Designing a minibinder against a Paenibacillus DUF4375 domain-containing protein

Target sequence: MLITWHHHDSALLDLNDNQLVQACFQPLIEAFKELRVANGDEAAFYEELTSGQQALFMFRVYFDHAIVSREELYWWSAYFYAQPRKWTALKQGIEYFDAKDTLRILTNIESLLTTKAYPRHLDSFTMTMKDLEQDSSLMTAFDDFYAEFQQSVASAIRHAAQHIRSNQNEFVQATSN

Starting 70-residue binder: SAFKSLAEYKKAYSLNKGEYLIHARPYGLDGADEDDTMIIFNAFYLWYTGRMSNEEFRDFMKDKAEELSQ

The predicted pose of the binder on its target:
């Protein structure tokens, strides 16, 4: 199923990378919010997206939180990591867009969380952003991760936009009339 | 305040509870009592609807978490 906004080809030529990514993402997040209000099946929603839309959805739902601060990068990474299918889908989405620097950062975060034996299910998940204040080695690691993450964002958005432009049929639907 | 009445609050909370709880969990605020939940949800909703900046929301949530941890 393709959840999209309608356009003609000239509209895509007028959008910069950020605008294009946002235009393709907005219908997905709107549909997802409507699904949540209806108490719908989130996994089923995700499975019905195209491969490109799955990648875009995971990329944006993670990035929009993780970019806010070092603490948000920590907490949202741990939260996704506690949901193995969601963490895997995130890495697959980053890889789909060929965002190599971002994938490396996520892999390094994964290695740290694995070494520290972080939860792999929500039932035992008790992490908060205050964890960084209570563990200096964790704080130091996420200082470095966050600096790298901030530096990787522009490249990740550029790669996503390039992929959308090359594979428009996975993201947008032309008006049928 | 984001809401003109208790009824308006209850409707918004019912529609947005899931998203609210996800954003309260990072601060340890997802288990707050009913009175505190109303206050915290008000800040979440102002932020969620674009009436509060990311920095303002983060500062409010951190301050509230510190307040309730005592």
């Amino acid at each position: 199923m393709l959840i999209t906004w309608h356009h003609h080809d000239s509209a895509l030529l007028d959008l910069n990378d950020n605008q294009l990514v946002q235009a393709c993402f907005q219908p997905l997040i709107e549909a997802f919010k409507e699904l949540r209000v209806a108490n719908g099946d989130e996994a089923a929603f995700y499975e019905e997206l195209t491969s490109g839309q799955q990648a875009l959805f995971m990329f944006r739902v993670y990035f929009d939180h993780a970019i806010v601060s070092r603490e948000e990068l920590y907490w949202w990474s741990a939260y996704f990591y506690a949901q193995p299918r969601k963490w895997t889908a995130l890495k697959q989405g980053i890889e789909y867009f060929d965002a190599k620097d971002t994938l490396r950062i996520l892999t390094n975060i994964e290695s740290l969380l694995t070494t520290k034996a972080y939860p792999r299910h929500l039932d035992s998940f008790t992490m908060t952003m205050k964890d960084l204040e209570q563990d200096s080695s964790l704080m130091t690691a996420f200082d470095d991760f966050y600096a790298e993450f901030q530096q990787s964002v522009a490249s990740a958005i550029r790669h996503a936009a390039q992929h959308i432009r090359s594979n428009q049929n996975e993201f947008v639907q032309a008006t049928s009339n | 305040s984001a809401f003109k009445s208790l009824a308006e609050y209850k409707k918004a909370y019912s529609l947005n509870k899931g998203e609210y709880l996800i954003h309260a969990r990072p601060y340890g605020l997802d288990g707050a009592d009913e009175d505190d939940t109303m206050i915290i949800f008000n800040a979440f909703y102002l932020w969620y609807t674009g009436r509060m900046s990311n920095e303002e929301f983060r500062d409010f949530m951190k301050d509230k978490a510190e307040e309730l941890s005592q």

The site on the target combined a largely aromatic helical surface (His65, Val68, Trp75, Trp76, Tyr79), a more polar flank (Lys33, Arg36, Val37, Asn39, Glu42) and a loop running from Leu122 past Met129. All structures were computed, and changes in binding were judged by prediction, with no laboratory measurement.

In the starting design, the binder's first helix supplied most of the contacts. Its Ile22, His23, Arg25 and Pro26 lay against the two target tryptophans, and its Pro26 and Tyr27 against target Met129. Binder Glu19 and Glu66 formed salt bridges with target Arg36 and Lys130, respectively. Every mutation below was in the binder, and each variant was made from and compared with the reference, the best design up to that point.

The first variant, p.Leu15Ala with p.Arg58Asn and p.Glu66Asp, ranked worse than the start. Shortening Leu15 removed its contact with target Val37. In the third helix, Arg58 had hydrogen-bonded to the backbone of target Val68, whereas the shorter asparagine only grazed target Met129. Asp66 kept the salt bridge to target Lys130, and the binder shifted position. Either lost contact could have contributed.

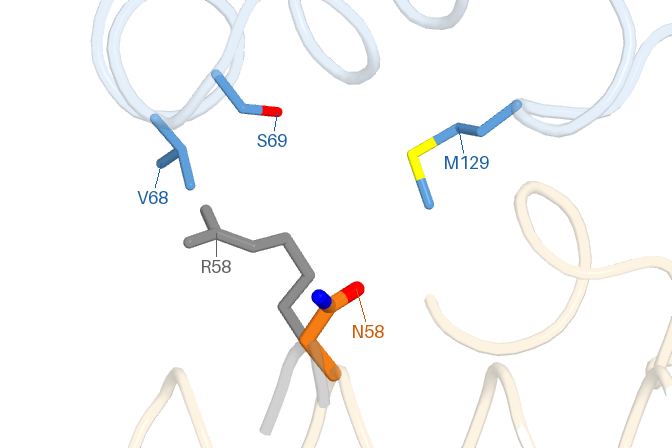
The p.Arg58Asn mutation with target Val68, Ser69 and Met129; in close-ups the old side chain is gray, the new one orange and target residues blue. Only one of the repeated predictions is pictured each time, with dashes for its possible hydrogen bonds; the text follows the consensus of the predictions, so the two can differ.

Combining p.Arg25Lys, p.Tyr27Gln and p.Tyr48His brought a large predicted loss. The original residues had rested on target Trp75, Met129 and Lys33, respectively, and Tyr48, in the second helix, had also hydrogen-bonded to that lysine. With three contact points altered together, the binder could not be placed reliably, and no single mutation could be blamed.

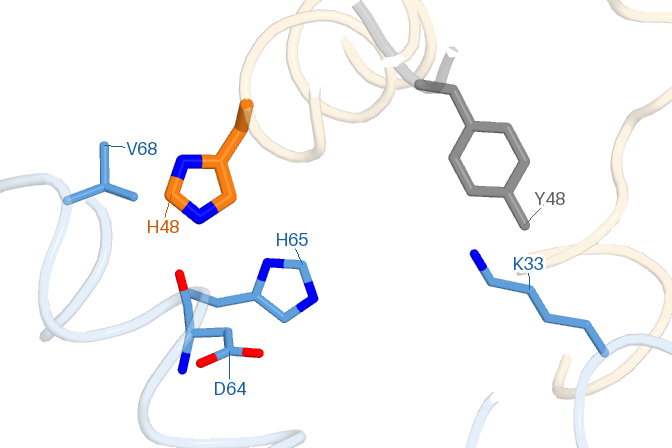
The p.Tyr48His mutation, laid onto the earlier design's pose, with target Lys33, Asp64, His65 and Val68.

The variant carrying p.Gly18Ala, p.Asn54Asp and p.Ser69Asp came out ahead in the prediction and became the reference. Binder Ser69 had only brushed target Lys130, while the aspartate formed a salt bridge with it. Positions 18 and 54 had no steady target contact before or after, although alanine generally supports a helix better than glycine. The new charge pair was a plausible cause of the gain, but it was not tested separately.

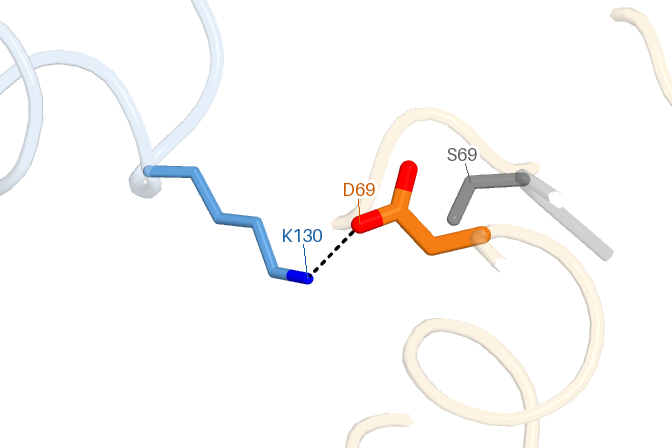
The p.Ser69Asp mutation with target Lys130.

With p.Ile22Thr, the ranking stayed about level, and the reference was retained. Isoleucine had packed against target Trp76. Threonine, also branched but smaller and polar, kept that contact and added packing and a hydrogen bond with target Tyr79. The extra interactions may have been offset by the loss of hydrophobic bulk.

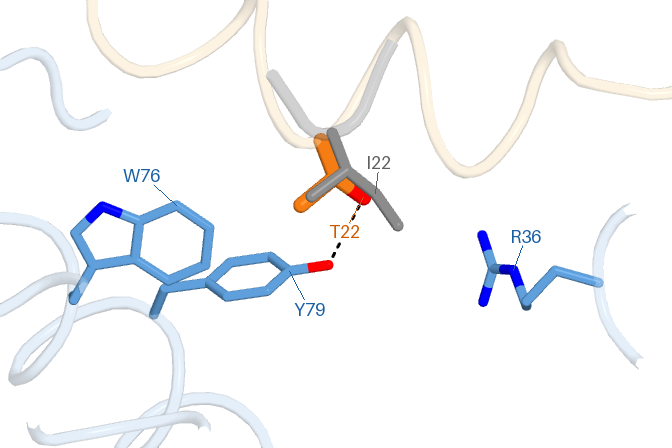
The p.Ile22Thr mutation with target Arg36, Trp76 and Tyr79.

A variant with p.Leu15Pro, p.Asn16Ser and p.Tyr48Glu was expected to be a much weaker binder. In the reference, all three positions touched the target only lightly, around Val37 and Lys33. Afterwards Pro15 had no steady contact, Ser16 skimmed target Arg36 and Asn39, and Glu48 skimmed target Lys33 without forming a salt bridge. Such small differences did not explain the loss, though a proline may have distorted the first helix.

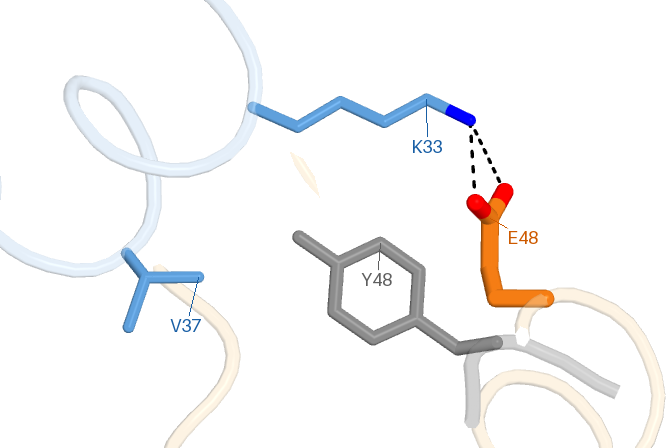
The p.Tyr48Glu mutation with target Lys33 and Val37.

On its own, p.Tyr27Asp ranked far worse. The tyrosine ring had lain against target Met129, a favorable pairing of an aromatic face with a sulfur-containing side chain, and with aspartate no dependable binding arrangement emerged. A short, charged residue was probably a poor substitute beside methionine, and target Glu72 nearby may have repelled it.

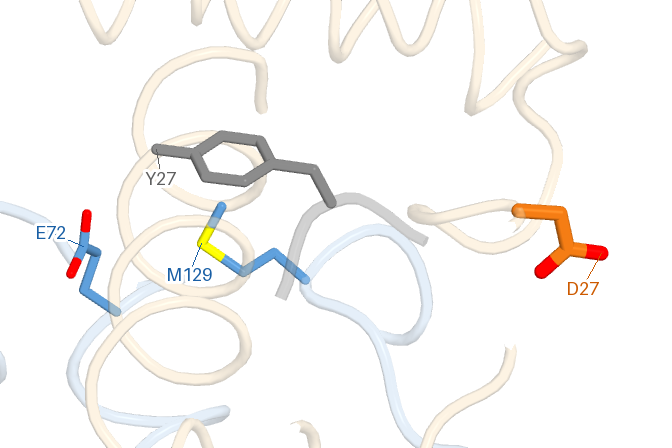
The p.Tyr27Asp mutation, laid onto the earlier design's pose, with target Glu72 and Met129.

Together, p.Glu19Arg, p.Arg25Tyr and p.Tyr27Leu fell far behind in the prediction. They replaced the binder's salt-bridge partner for target Arg36 and residues that packed on target Trp75 and Met129. The resulting complex was too uncertain for its contacts to be read, leaving the effect of each mutation unknown.

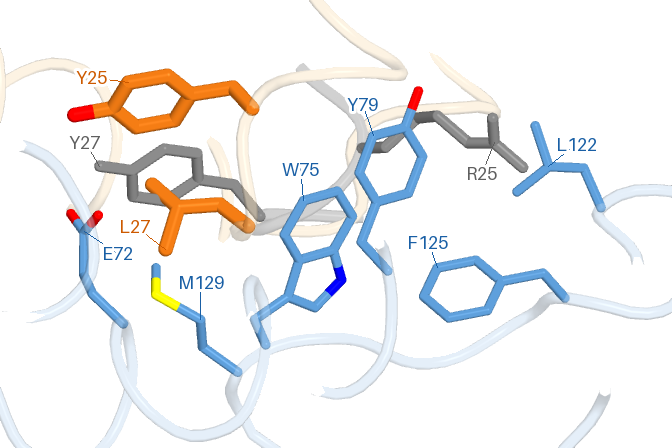
The p.Arg25Tyr and p.Tyr27Leu mutations, laid onto the earlier design's pose, with target Glu72, Trp75, Tyr79, Leu122, Phe125 and Met129.

The single mutation p.Arg25Ile produced a large predicted loss, with no trustworthy placement of the binder. Arginine had packed against target Trp75, and its long chain and flat, charged tip are well suited to an indole ring. Isoleucine offered neither the reach nor the charge, which suggested that hydrophobicity alone was insufficient here.

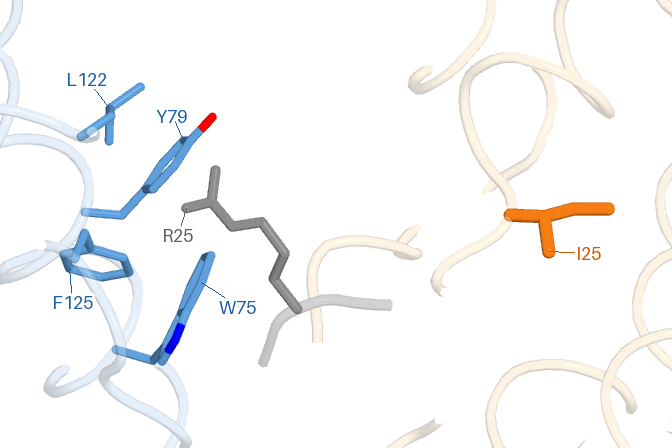
The p.Arg25Ile mutation, laid onto the earlier design's pose, with target Trp75, Tyr79, Leu122 and Phe125.

The combination of p.Asn16Asp, p.Glu19Ala and p.Arg25Glu ranked far worse. Asn16 had been marginal, near target Val37, but the other mutations removed the acid paired with target Arg36 and reversed the charge beside target Trp75. The binder's position was again unresolved. That had now happened with lysine, tyrosine, isoleucine and glutamate at position 25, although only isoleucine was tested alone.

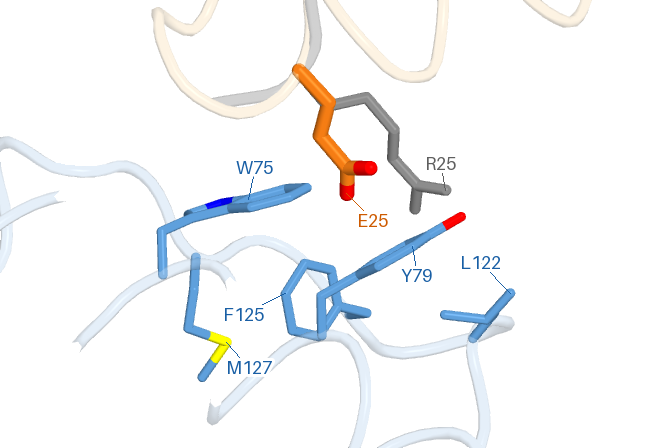
The p.Arg25Glu mutation, laid onto the earlier design's pose, with target Trp75, Tyr79, Leu122, Phe125 and Met127.

With p.Tyr27Phe, the design was expected to be a weaker binder. Phenylalanine still packed on target Met129, and the loss was milder than with aspartate, consistent with the ring doing useful work. The contacts did not reveal why removing the hydroxyl mattered.

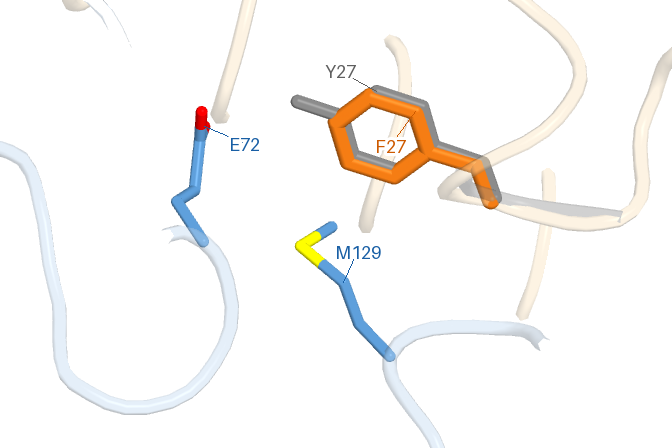
The p.Tyr27Phe mutation with target Glu72 and Met129.

Introducing p.Ile22Pro, p.Pro26Val and p.Tyr27Lys gave a large predicted loss. The original residues had covered target Trp76, Trp75 and Met129, and Pro26 had made a backbone-to-backbone hydrogen bond with that methionine. No credible pose remained. A new proline within the first helix and the removal of the ring at position 27 were both possible causes.

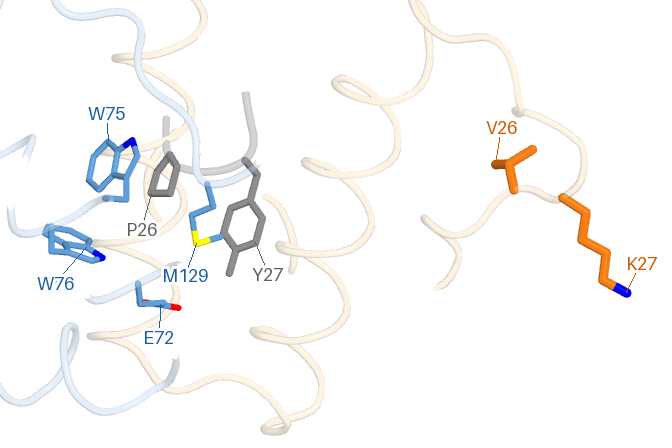
The p.Pro26Val and p.Tyr27Lys mutations, laid onto the earlier design's pose, with target Glu72, Trp75, Trp76 and Met129.

Made alone, p.Glu19Arg came out far ahead in the prediction and was carried forward as the reference. Glutamate had paired with target Arg36, whereas arginine formed a salt bridge with target Glu42, despite staying close to the like charge of Arg36. The binder moved as well. Its Ile22 left target Trp76 for Trp75, Leu122 and Phe125, while its Arg25 came off target Trp75 and its Tyr27 off target Met129.

Changing salt-bridge partners appeared to favor a pose in which the isoleucine sat in a fuller hydrophobic pocket. The earlier loss with this same mutation therefore probably came from the accompanying changes at positions 25 and 27.

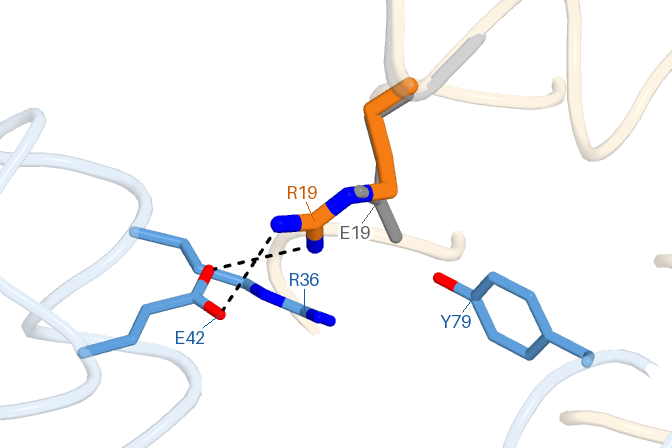
The p.Glu19Arg mutation, with the old binder laid onto the new pose, alongside target Arg36, Glu42 and Tyr79.

The mutation p.Tyr45Phe made little predicted difference and was not kept. This second-helix tyrosine had just reached target Arg36 and Val37, and phenylalanine made no steady contact. Its hydroxyl seemed to contribute little at the edge of the interface.

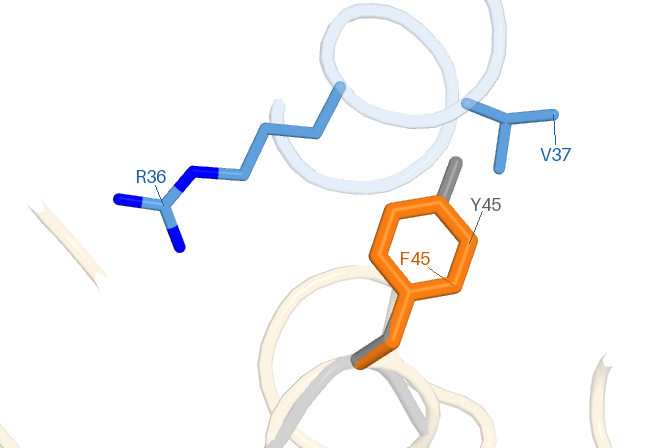
The p.Tyr45Phe mutation with target Arg36 and Val37.

A variant combining p.Leu15Ile, p.Ile22Leu and p.Pro26Val ranked worse. Ile15 made firmer contact with target Asn39, and binder Arg25 gained one with target Thr128. However, Leu22 kept only target Leu122 and Phe125, losing Trp75 and Tyr79. Val26 still packed on target Trp75 and Met129 but lacked the backbone hydrogen bond, and binder His23 lost both its packing and its hydrogen bond with target Tyr79. The central fit seemed sensitive to side-chain shape, though the mutations could not be separated.

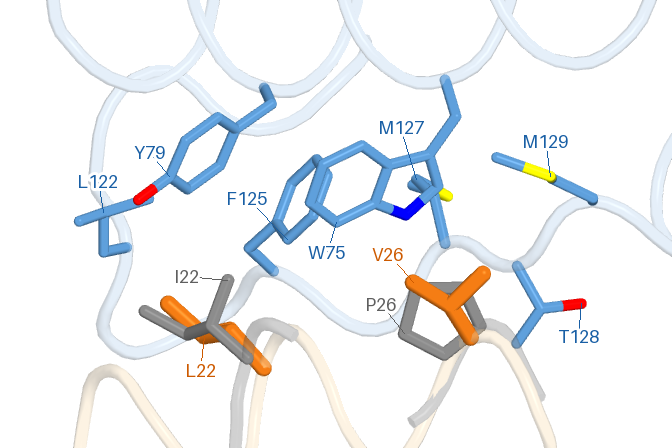
The p.Ile22Leu and p.Pro26Val mutations with target Trp75, Tyr79, Leu122, Phe125, Met127, Thr128 and Met129.

After p.Arg19Thr, the design was expected to be a far weaker binder. The short, neutral threonine lost the salt bridge to target Glu42 and merely grazed target Arg36. The binder slid back to its older contacts: Ile22 left the pocket for target Trp76, and Arg25 and Tyr27 returned to target Trp75 and Met129. Relieving the like-charge approach evidently did not compensate.

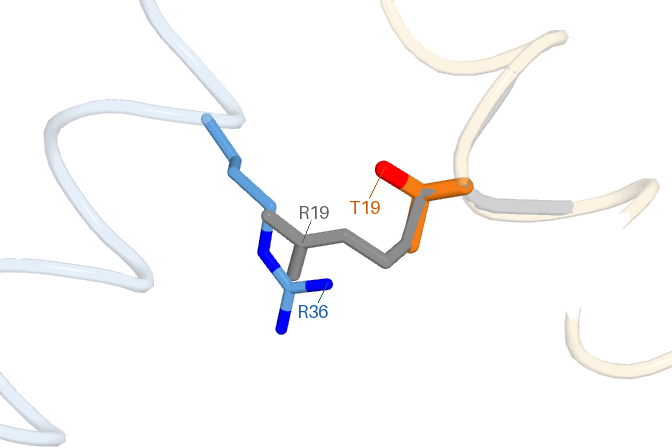
The p.Arg19Thr mutation, with the old binder laid onto the new pose, alongside target Arg36.

The p.Arg19Lys variant ranked about even with the reference, so arginine stayed. Lysine preserved the salt bridge to target Glu42 and likewise lay near target Arg36. This suggested that a positive charge on a long side chain mattered more than arginine's particular shape.

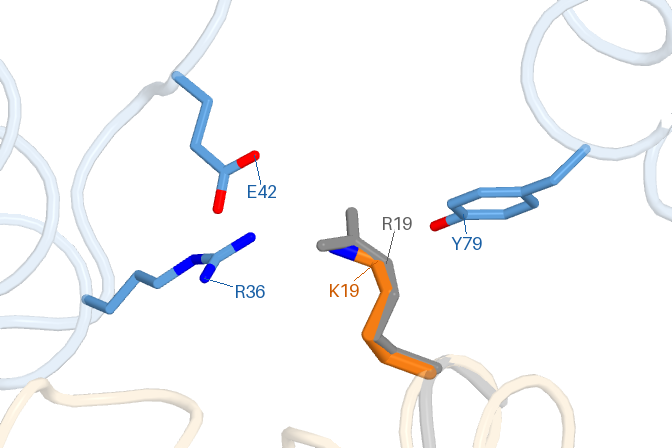
The p.Arg19Lys mutation with target Arg36, Glu42 and Tyr79.

The p.Arg19Tyr variant came out far behind in the prediction. Tyrosine packed against target Arg36 but could not replace the salt bridge to Glu42, and binder residues 22, 25 and 27 reverted as they had with threonine. Size without charge was apparently not enough. Of glutamate, threonine, tyrosine, lysine and arginine, only the two basic residues supported the newer pose.

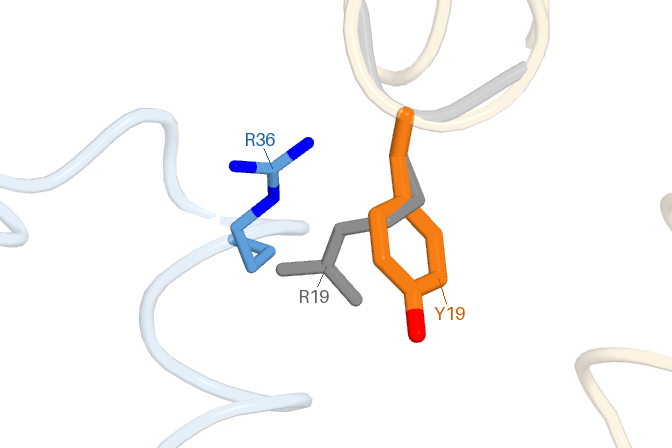
The p.Arg19Tyr mutation, with the old binder laid onto the new pose, alongside target Arg36.

Combining p.Asn16Ile, p.Tyr45Phe and p.Arg58Gly resulted in a predicted loss. Position 16 remained in faint contact with target Asn39, and Phe45 again had no steady partner. Glycine removed the packing of Arg58 on target Val68, and binder Thr49 lost contact with target Arg36. Since p.Tyr45Phe alone had been neutral, the missing arginine was a reasonable suspect, through lost packing or a less stable third helix, but it was not isolated.

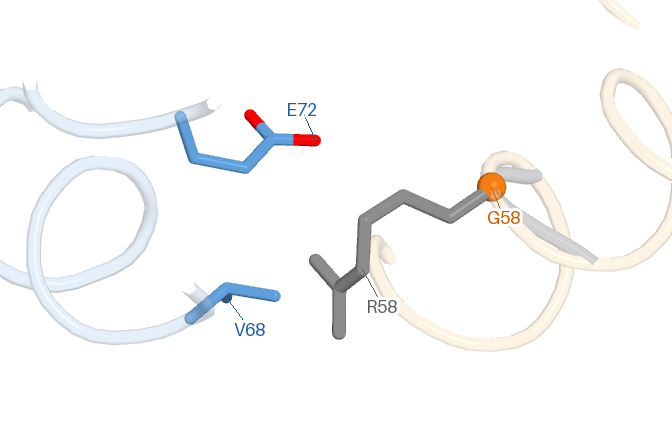
The p.Arg58Gly mutation with target Val68 and Glu72.

The best design overall carried p.Gly18Ala, p.Glu19Arg, p.Asn54Asp and p.Ser69Asp. It ranked far better than the start and had a confidently predicted interface.

Final binder sequence: SAFKSLAEYKKAYSLNKARYLIHARPYGLDGADEDDTMIIFNAFYLWYTGRMSDEEFRDFMKDKAEELDQ

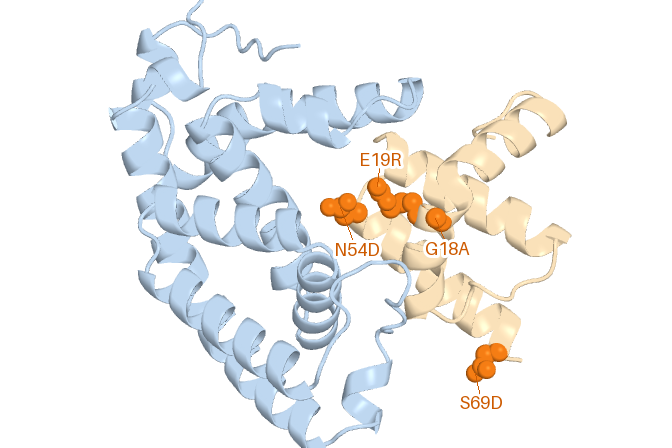
The whole final complex, with the target pale blue, the binder pale orange and side chains that differ from the start shown as orange spheres.

For this target, the predictions most clearly favored arginine or lysine at binder position 19, paired with target Glu42. In the resulting pose, the first helix carried the center of the interface. Hydrophobic, branched Ile22 fitted among target Trp75, Tyr79, Leu122 and Phe125, and His23 lay against both tryptophans while hydrogen-bonding to Tyr79. Binder Arg25 hydrogen-bonded to the backbone of target Phe125, and binder Pro26 packed on target Trp75 and Met129, linking to the methionine's backbone.

Supporting contacts, none tested singly, came from binder Trp47, Tyr48 and Thr49 against target Trp76 and the flank from Lys33 to Glu42, and from binder Asp54 and Arg58 against target His65 and Val68. Binder Asp69 had paired with target Lys130 when introduced, but was not among the final contacts.

The predictions disfavored acidic or neutral residues at position 19, and variants that added prolines to the first helix, replaced Pro26 or shortened Arg58, although those three kinds of change came only in combinations. They also favored keeping Arg25 and Tyr27, with the caveat that both were tested only before the pose changed and that Tyr27 no longer packed on target Met129 afterwards.